Mutating a minibinder against NEDD8

The surface covered by this 94-residue minibinder was the beta-sheet face of NEDD8, a ubiquitin-like protein. It had a hydrophobic patch of leucine, isoleucine and valine in the middle, a histidine and several basic residues around the rim, and the C-terminal tail running off to one side.

Target sequence: MLIKVKTLTGKEIEIDIEPTDKVERIKERVEEKEGIPPQQQRLIYSGKQMNDEKTAADYKIQGGSVLHLVLALRGGHMHCHPGSL

Starting binder: SNEVAREAAAVAALVPELKAIEASGDTRRARRLRKRVYRKMIRILKKHVKKEDSDYDFILFFEGQDLDEMTDDELIDTYLNLLIFFFAAMKRLQ

The two are predicted to dock like this:
Amino acid sequence: MLIKVKTLTGKEIEIDIEPTDKVERIKERVEEKEGIPPQQQRLIYSGKQMNDEKTAADYKIQGGSVLHLVLALRGGHMHCHPGSL
Amino acid sequence: SNEVAREAAAVAALVPELKAIEASGDTRRARRLRKRVYRKMIRILKKHVKKEDSDYDFILFFEGQDLDEMTDDELIDTYLNLLIFFFAAMKRLQ
């Protein structure tokens, strides 16, 4: 099923997932398109941060659903720098 | 609209004030102002972004954060994410 991931700036990324896919797998799809490591990603659905170990079905995600992407900016990781703001 | 532009400019004017307080080392005052600017951004966003807009879920996420229970690092992180989102959203609304 096709879903959208929307960034802070409003950029939309379309990814193809299955209901059985874990959130960790969804983050890997985002990495393939955006180059952002999954460890720096926070995925938001229905106003709540998603757990990596849960599946798309656990969150009742359907075709056309919109997820939001928030970045770990202060995590001290290689791509998490405040200067990019 | 003129109102959207004025409100965006009001938030923009507070950013260098906060940075100056941070540079002075007054972390308590920086923390208080950061929370105030954060809540101001939420209020402005909810005023102009329609509930039917997919961005409204993002607003609800930021609104639902418990700022008082966060460490300074967590608060700074969520504040910076909201700043990016806020100015991008306000630009689209102008």
């Amino acid at each position: 099923m096709l879903i959208k991931v929307k960034t802070l700036t409003g950029k939309e990324i379309e990814i193809d997932i299955e209901p059985t896919d874990k959130v960790e797998r969804i983050k890997e799809r985002v990495e393939e398109k955006e180059g952002i490591p999954p460890q720096q990603q926070r995925l938001i659905y229905s106003g709540k941060q998603m757990n990596d170990e849960k599946t798309a079905a656990d969150y009742k995600i359907q075709g056309g659903s919109v997820l939001h992407l928030v970045l770990a900016l202060r995590g001290g990781h290689m791509h998490c720098h405040p200067g990019s703001l | 609209s003129n109102e959207v532009a004025r409100e965006a400019a009001a938030v923009a004017a507070l950013v260098p004030e906060l940075k100056a307080i941070e540079a002075s080392g007054d972390t308590r005052r920086a923390r208080r102002l950061r929370k105030r600017v954060y809540r101001k951004m939420i209020r402005i966003l909810k005023k102009h972004v329609k509930k039917e807009d997919s961005d409204y879920d993002f607003i609800l996420f930021f609104e639902g954060q418990d700022l008082d229970e966060m460490t300074d690092d967590e608060l700074i992180d969520t504040y910076l994410n909201l700043l990016i989102f806020f100015f991008a959203a306000m630009k689209r609304l102008q």

All structures and outcomes here came from computation, and none was checked at the bench.

The starting binder met the target with helices 3 and 4. From helix 3, Phe58, Phe61 and Phe62 covered the patch formed by target Leu8, Ile44 and Val70, while Ser54 and Asp55 engaged target Lys6. From helix 4, Asp73, Asp77, Leu80 and Asn81 held the tail, and Ile84, Ala88 and Arg92 met the loop carrying target Leu8 and Thr9. Each design added mutations to the best design so far and was compared with it.

1. Once I84V and F85V were made, the predicted interaction with the target weakened. On binder helix 4, Ile84 had rested against target Leu8 and Phe85 had only grazed it. Both valines still reached Leu8, but binder Arg92 lost its hydrogen bond to the backbone of target Thr9. The smaller side chains may have seated the helix less well against this loop, and the starting design was kept.

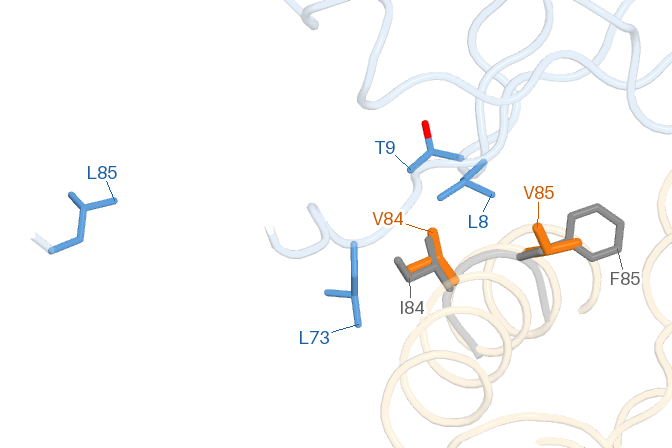
I84V and F85V beside target Leu8, Thr9 and Leu73, with old side chains in gray, new ones in orange and target residues in blue. These views use one predicted model apiece and draw its polar contacts as dashes; a bond that most other predictions lack is treated as absent in the text.

2. After N81K and F85K, the binder was expected to bind far more loosely. Binder Asn81 had sat among target Leu8, Val70 and Leu73 while hydrogen bonding to the backbone of Leu71. The variant could not be placed reliably, so its contacts were unknown. Burying two positive charges against a hydrophobic patch with a basic rim would plausibly be costly, though neither lysine was tried alone.

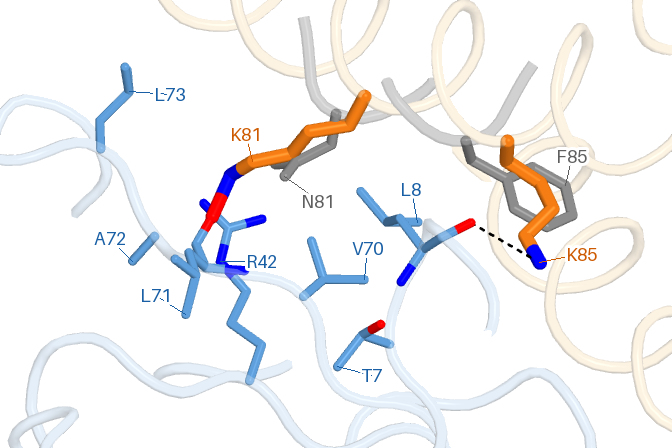
N81K and F85K with target Leu8, Val70, Leu71 and Leu73.

3. The F58D, F85W variant was predicted to engage the target much less strongly than the starting design did. Binder Phe58 had covered target Leu8, His68 and Val70, and again no dependable binding arrangement emerged. Aspartate would have put a charge where a nonpolar ring had been, and tryptophan at binder position 85 may have crowded target Leu8.

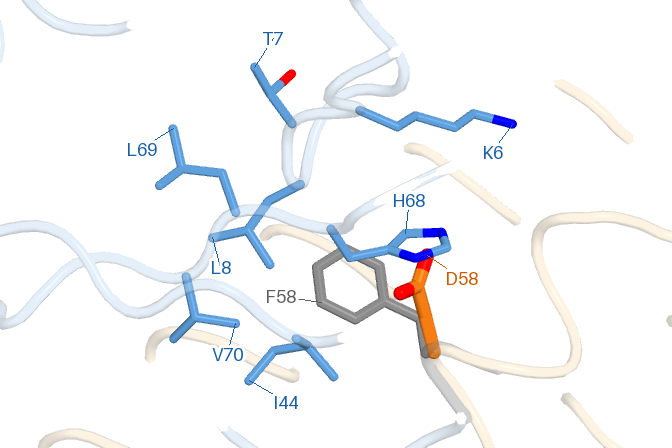
F58D, laid onto the earlier design's pose, near target Leu8, His68 and Val70.

4. Once D57Q and L80E were made, the modelled interaction strengthened. On binder helix 3, Asp57 had touched only target Ser46, whereas the longer Gln57 also reached His68 and hydrogen bonded to the backbone of Gly47. On helix 4, Glu80 traded the leucine's packing against target Leu73 and Leu85 for a salt bridge with Arg74. Binder Phe58 also picked up target Thr7 and Leu69. Either mutation could have supplied the gain, and both were carried forward.

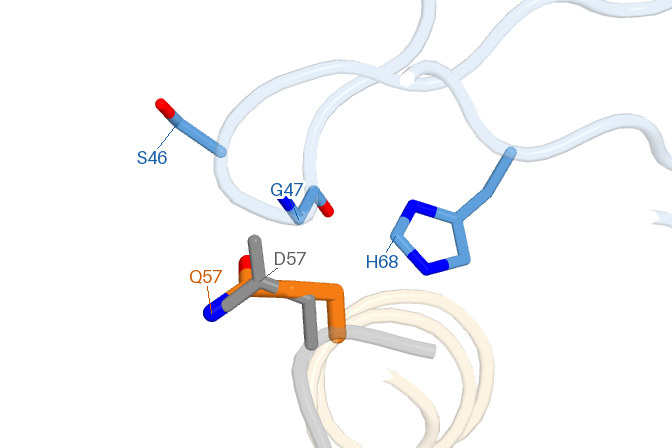
D57Q next to target Ser46, Gly47 and His68.

5. After F58N and R92F, predicted binding was far looser than for design 4. Binder Phe58 had spanned target Lys6 to Leu8 and His68 to Val70, but Asn58 kept only His68. Binder Phe92 gave up the arginine's hydrogen bond to target Thr9 and found no lasting partner, and binder Ile84 came off target Leu8. As in design 3, a small polar residue at position 58 probably left the patch poorly covered.

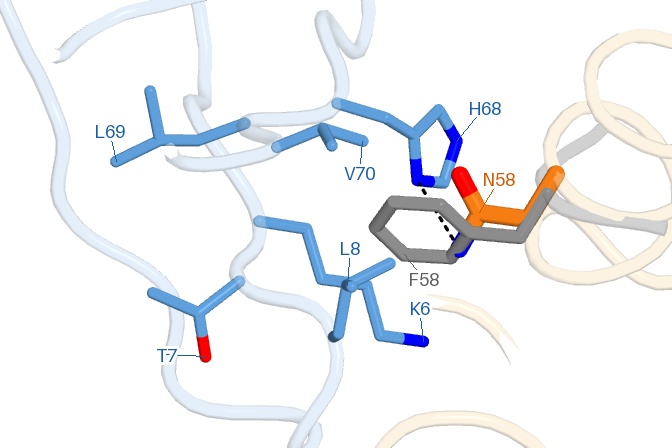
F58N facing target Lys6, Leu8, His68 and Val70.

6. The T27R, E80L variant was computed to engage the target about as strongly as design 4, which remained the best design so far. Binder position 27, on helix 2, had no stable target contact with either side chain. Leu80 lost the salt bridge and merely brushed target Leu73 and Arg74. That this cost so little suggested that D57Q had supplied most of the earlier gain, assuming T27R was neutral.

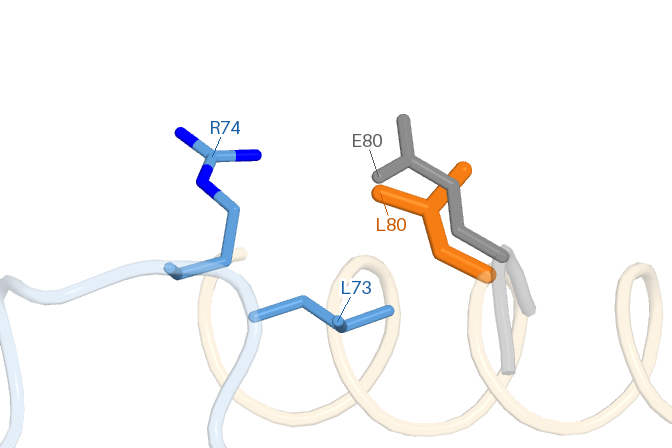
E80L alongside target Leu73 and Arg74.

7. Once F61M and I76W were made, the predicted interaction was badly undermined. Binder Phe61 had lain on target Ile44 and Val70; Met61 kept Ile44 but otherwise met target Met78 and Leu85. Binder Trp76 added target Leu73 to the isoleucine's contact with Arg74. The whole binder shifted, its Gln57 losing the bond to target Gly47 and its Asn81 leaving target Leu73. The new tail contacts apparently did not compensate for the disturbed fit.

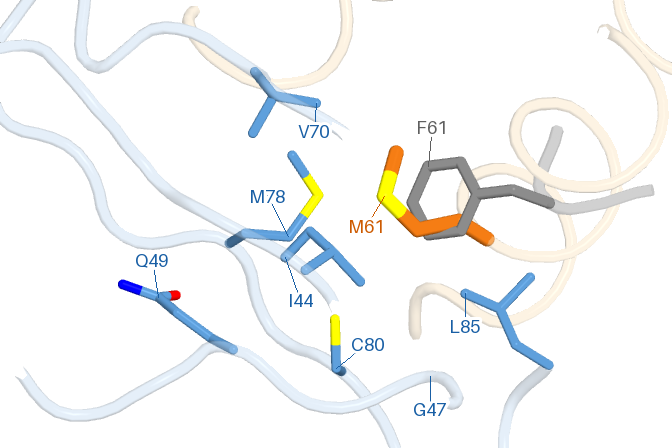
F61M among target Ile44, Val70, Met78 and Leu85.

8. After D73Y and F85I, the binder was expected to hold on much more loosely. Binder Asp73, by then only skimming target Arg74, became a tyrosine that hydrogen bonded to the backbone of Arg74 and Gly75. Ile85 lay against target Leu8, as Phe85 did in design 4. Binder Phe62 gained target Val70, while binder Ala88 lost target Thr9. These modest changes did not explain so large a drop.

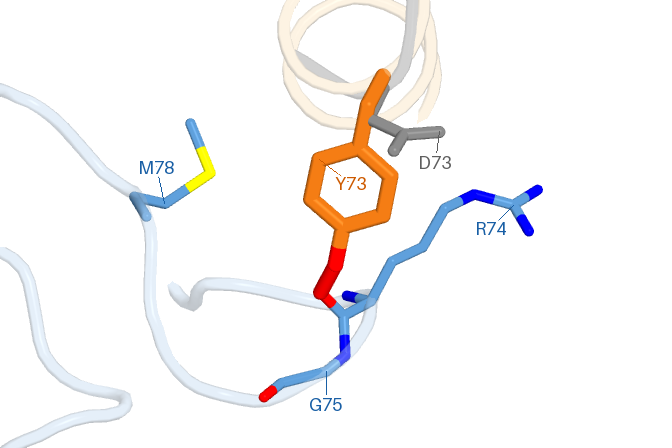
D73Y near target Arg74, Gly75 and Met78.

9. The F58L, F61Y variant was predicted to engage the target more strongly than the best design so far did. Binder Leu58 kept only target His68 from the phenylalanine's broad footprint. Binder Tyr61 stayed on target Ile44 and exchanged Val70 for Gly47 and Lys48, perhaps because a ring with a polar tip suited the edge of the patch. Nearby, binder Asp55 gained a hydrogen bond to target His68, and binder Gln57 left that histidine. Binder Ser54 swapped its bonds to target Lys6 and His68 for packing against Val66. Both mutations were carried forward.

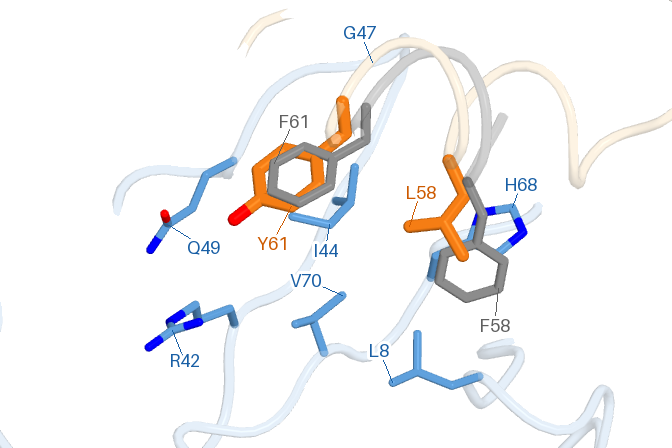
F58L and F61Y with target Leu8, Ile44, Gly47, His68 and Val70.

10. Once L58F and E80L were made, the modelled interaction was weaker than in design 9. Binder Phe58 recovered its broad footprint and Ser54 its earlier hydrogen bonds, while Asp55 lost its bond to target His68. Binder position 80 hardly reached the tail as either residue. Since E80L had looked harmless in design 6, leucine seemed the better choice at position 58 alongside Tyr61, even though it touched less of the target.

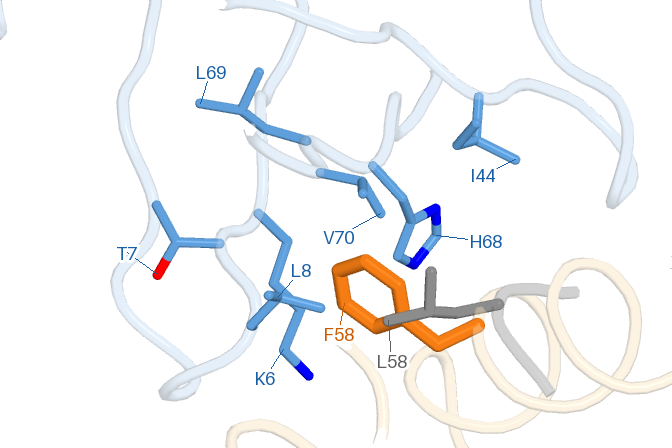
L58F against target Lys6, Leu8, His68 and Val70.

11. After S54Y and D55W, the binder was expected to bind more loosely. Binder Tyr54 left target Val66 for Lys6 and His68, bonding to the latter through its backbone. Trp55 only grazed the target's Leu8 loop and His68, forfeiting the aspartate's salt bridge to Lys6 and hydrogen bond to His68. Binder Leu58 gained target Leu8, but binder Arg92 let go of Thr9. Aromatic bulk seemed a poor substitute for charge pairing at this rim.

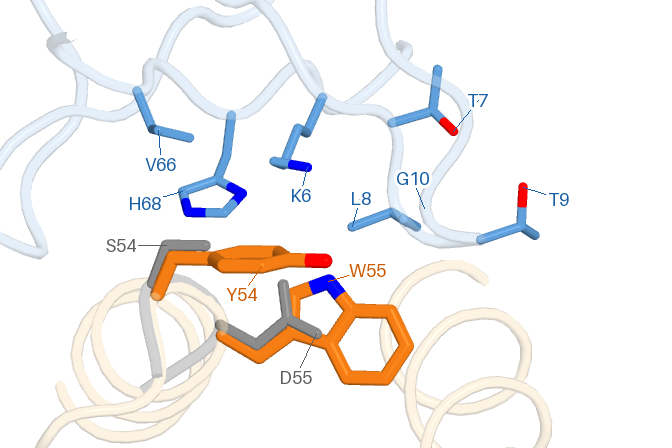
S54Y and D55W beside target Lys6, Leu8, Val66 and His68.

12. The E80G, F85V variant was computed to engage the target less strongly than design 9 did. Binder Gly80 lost the glutamate's faint contact with the tail, while Val85 stayed on target Leu8. Binder Asp77 lost its salt bridge to target Arg42 and its bond to the Arg74 backbone, and binder Phe62 moved from target Leu8 to Val70. Glycine and valine are both poor helix formers, so helix 4 may have loosened.

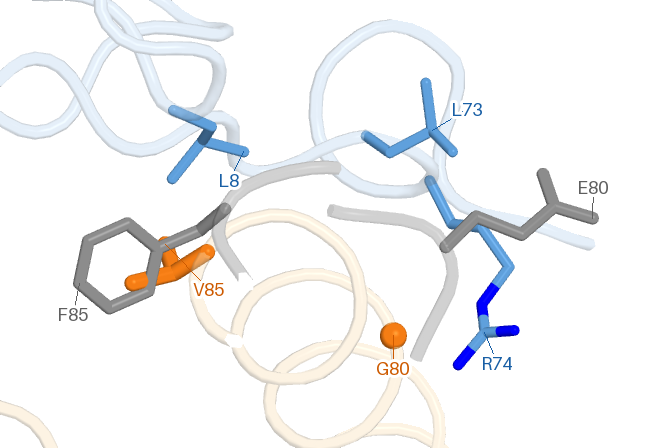
F85V and E80G with target Leu8, Leu73 and Arg74.

13. Once D55E and A88L were made, the predicted interaction weakened. Binder Glu55 kept the salt bridge to target Lys6 but not the hydrogen bond to His68, and Leu88 touched target Thr9 as the alanine had. Helix 3 gained some contacts, including Leu58 with target Leu8, but binder Phe62 and Ile84 both left Leu8 and Arg92 lost its bond to Thr9. The larger side chains may have nudged the binder off this loop.

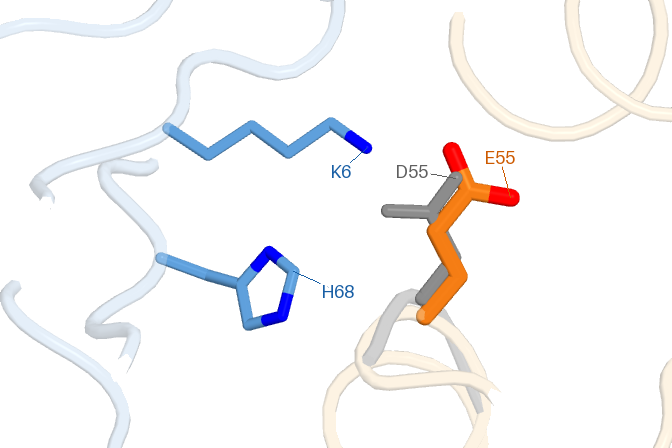
D55E next to target Lys6 and His68.

14. After A5P and S54D, the binder was expected to bind much as before, and neither mutation was kept. Binder position 5, on helix 1, had no persistent target contact before or after. Binder Asp54 leaned on target Val66 just as the serine had, suggesting that either small polar residue could serve there.

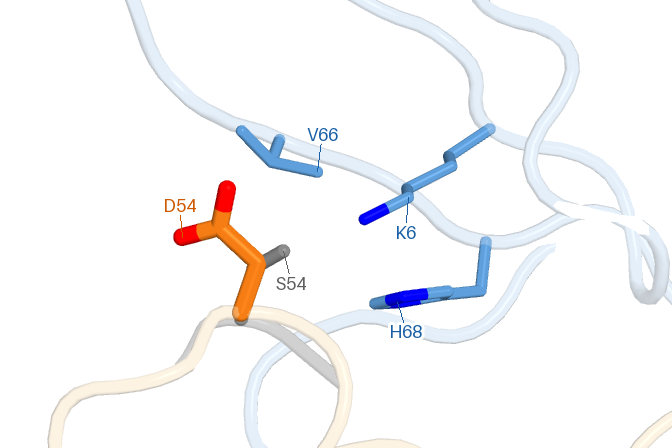
S54D near target Lys6, Val66 and His68.

15. The L58T, D77F variant was predicted to engage the target far less strongly than the best design so far did. Binder Thr58 scarcely reached target His68 and Val70. Binder Asp77 had paired with target Arg42 and bonded to the backbone of Leu73 and Arg74; Phe77 could only lie against target Leu71, Ala72, Leu73 and Cys80. Binder Tyr61 turned from target Gly47 toward Arg42 and Val70, and binder Asp55 lost its bond to His68. The drop matched those seen with other polar residues at position 58, so it could not be pinned on D77F.

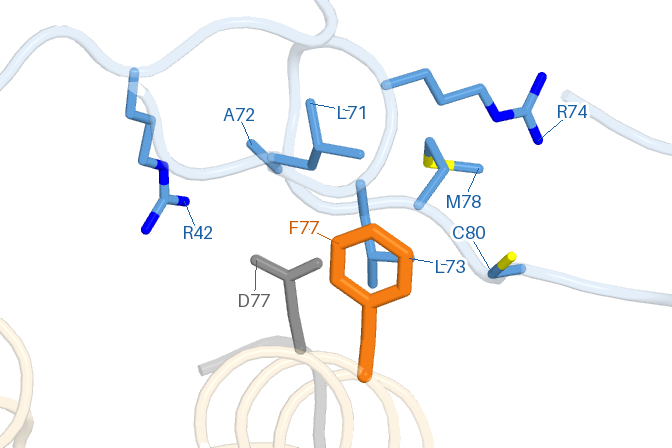
D77F among target Arg42, Leu71, Leu73 and Arg74.

16. Once D77Q and E80W were made, the modelled interaction was roughly preserved, and design 9 stayed in place. Binder Gln77 gave up the aspartate's polar bonds and touched only target Ala72, and binder Asn81 left target Leu73. In return, binder Trp80 settled against target Pro82 and Leu85, binder Ile84 also reached Leu85, and binder Tyr61 hydrogen bonded to target Arg42. Asp77 thus appeared replaceable, perhaps because the new contacts offset its loss.

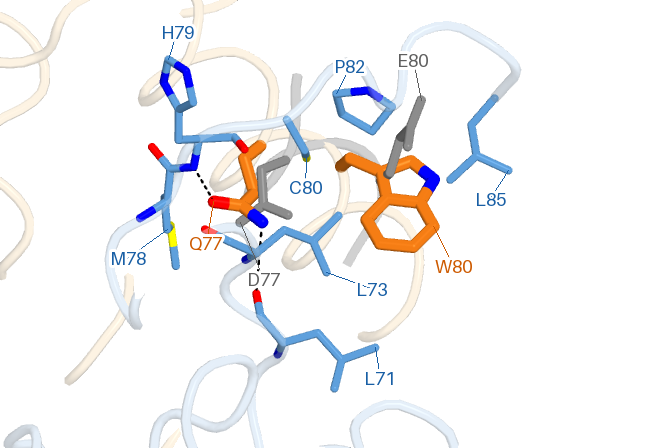
D77Q and E80W with target Leu71, Leu73, Pro82 and Leu85.

The best design overall was design 9, which carried D57Q, F58L, F61Y and L80E. It was predicted to bind far better than the starting design, with a confidently modelled interface.

Final binder: SNEVAREAAAVAALVPELKAIEASGDTRRARRLRKRVYRKMIRILKKHVKKEDSDYQLILYFEGQDLDEMTDDELIDTYENLLIFFFAAMKRLQ

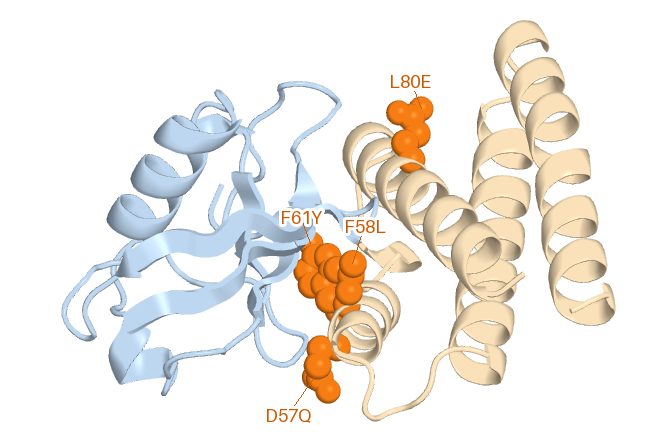
The final complex, with the target in pale blue, the binder in pale orange and the side chains changed from the start as orange spheres.

Overall, the predictions favored a hydrophobic center with well-placed polar groups around it, although pairing the mutations left individual roles uncertain. In the center, they favored binder Leu58 against target His68, Tyr61 over target Ile44, and Phe62, Ile84 and Phe85 around target Leu8, with the neutral Asn81 bonding to the backbone of target Leu71. At the rim, they favored a small polar residue at binder position 54, Asp55 for target Lys6 and His68, Gln57 beside target Ser46, and Ala88 and Arg92 at target Thr9. Binder Asp77 suited target Arg42 and the tail backbone, though glutamine did about as well when paired with Trp80. Position 80 accepted glutamate, leucine or tryptophan in at least one setting each.

The changes to avoid, by these predictions, were small polar or charged residues at binder position 58, lysines facing the patch, bulky aromatics at 54 and 55, and glycine within helix 4. Every design that replaced binder Phe85 also fared worse, always alongside another mutation, so keeping that ring was the safer choice.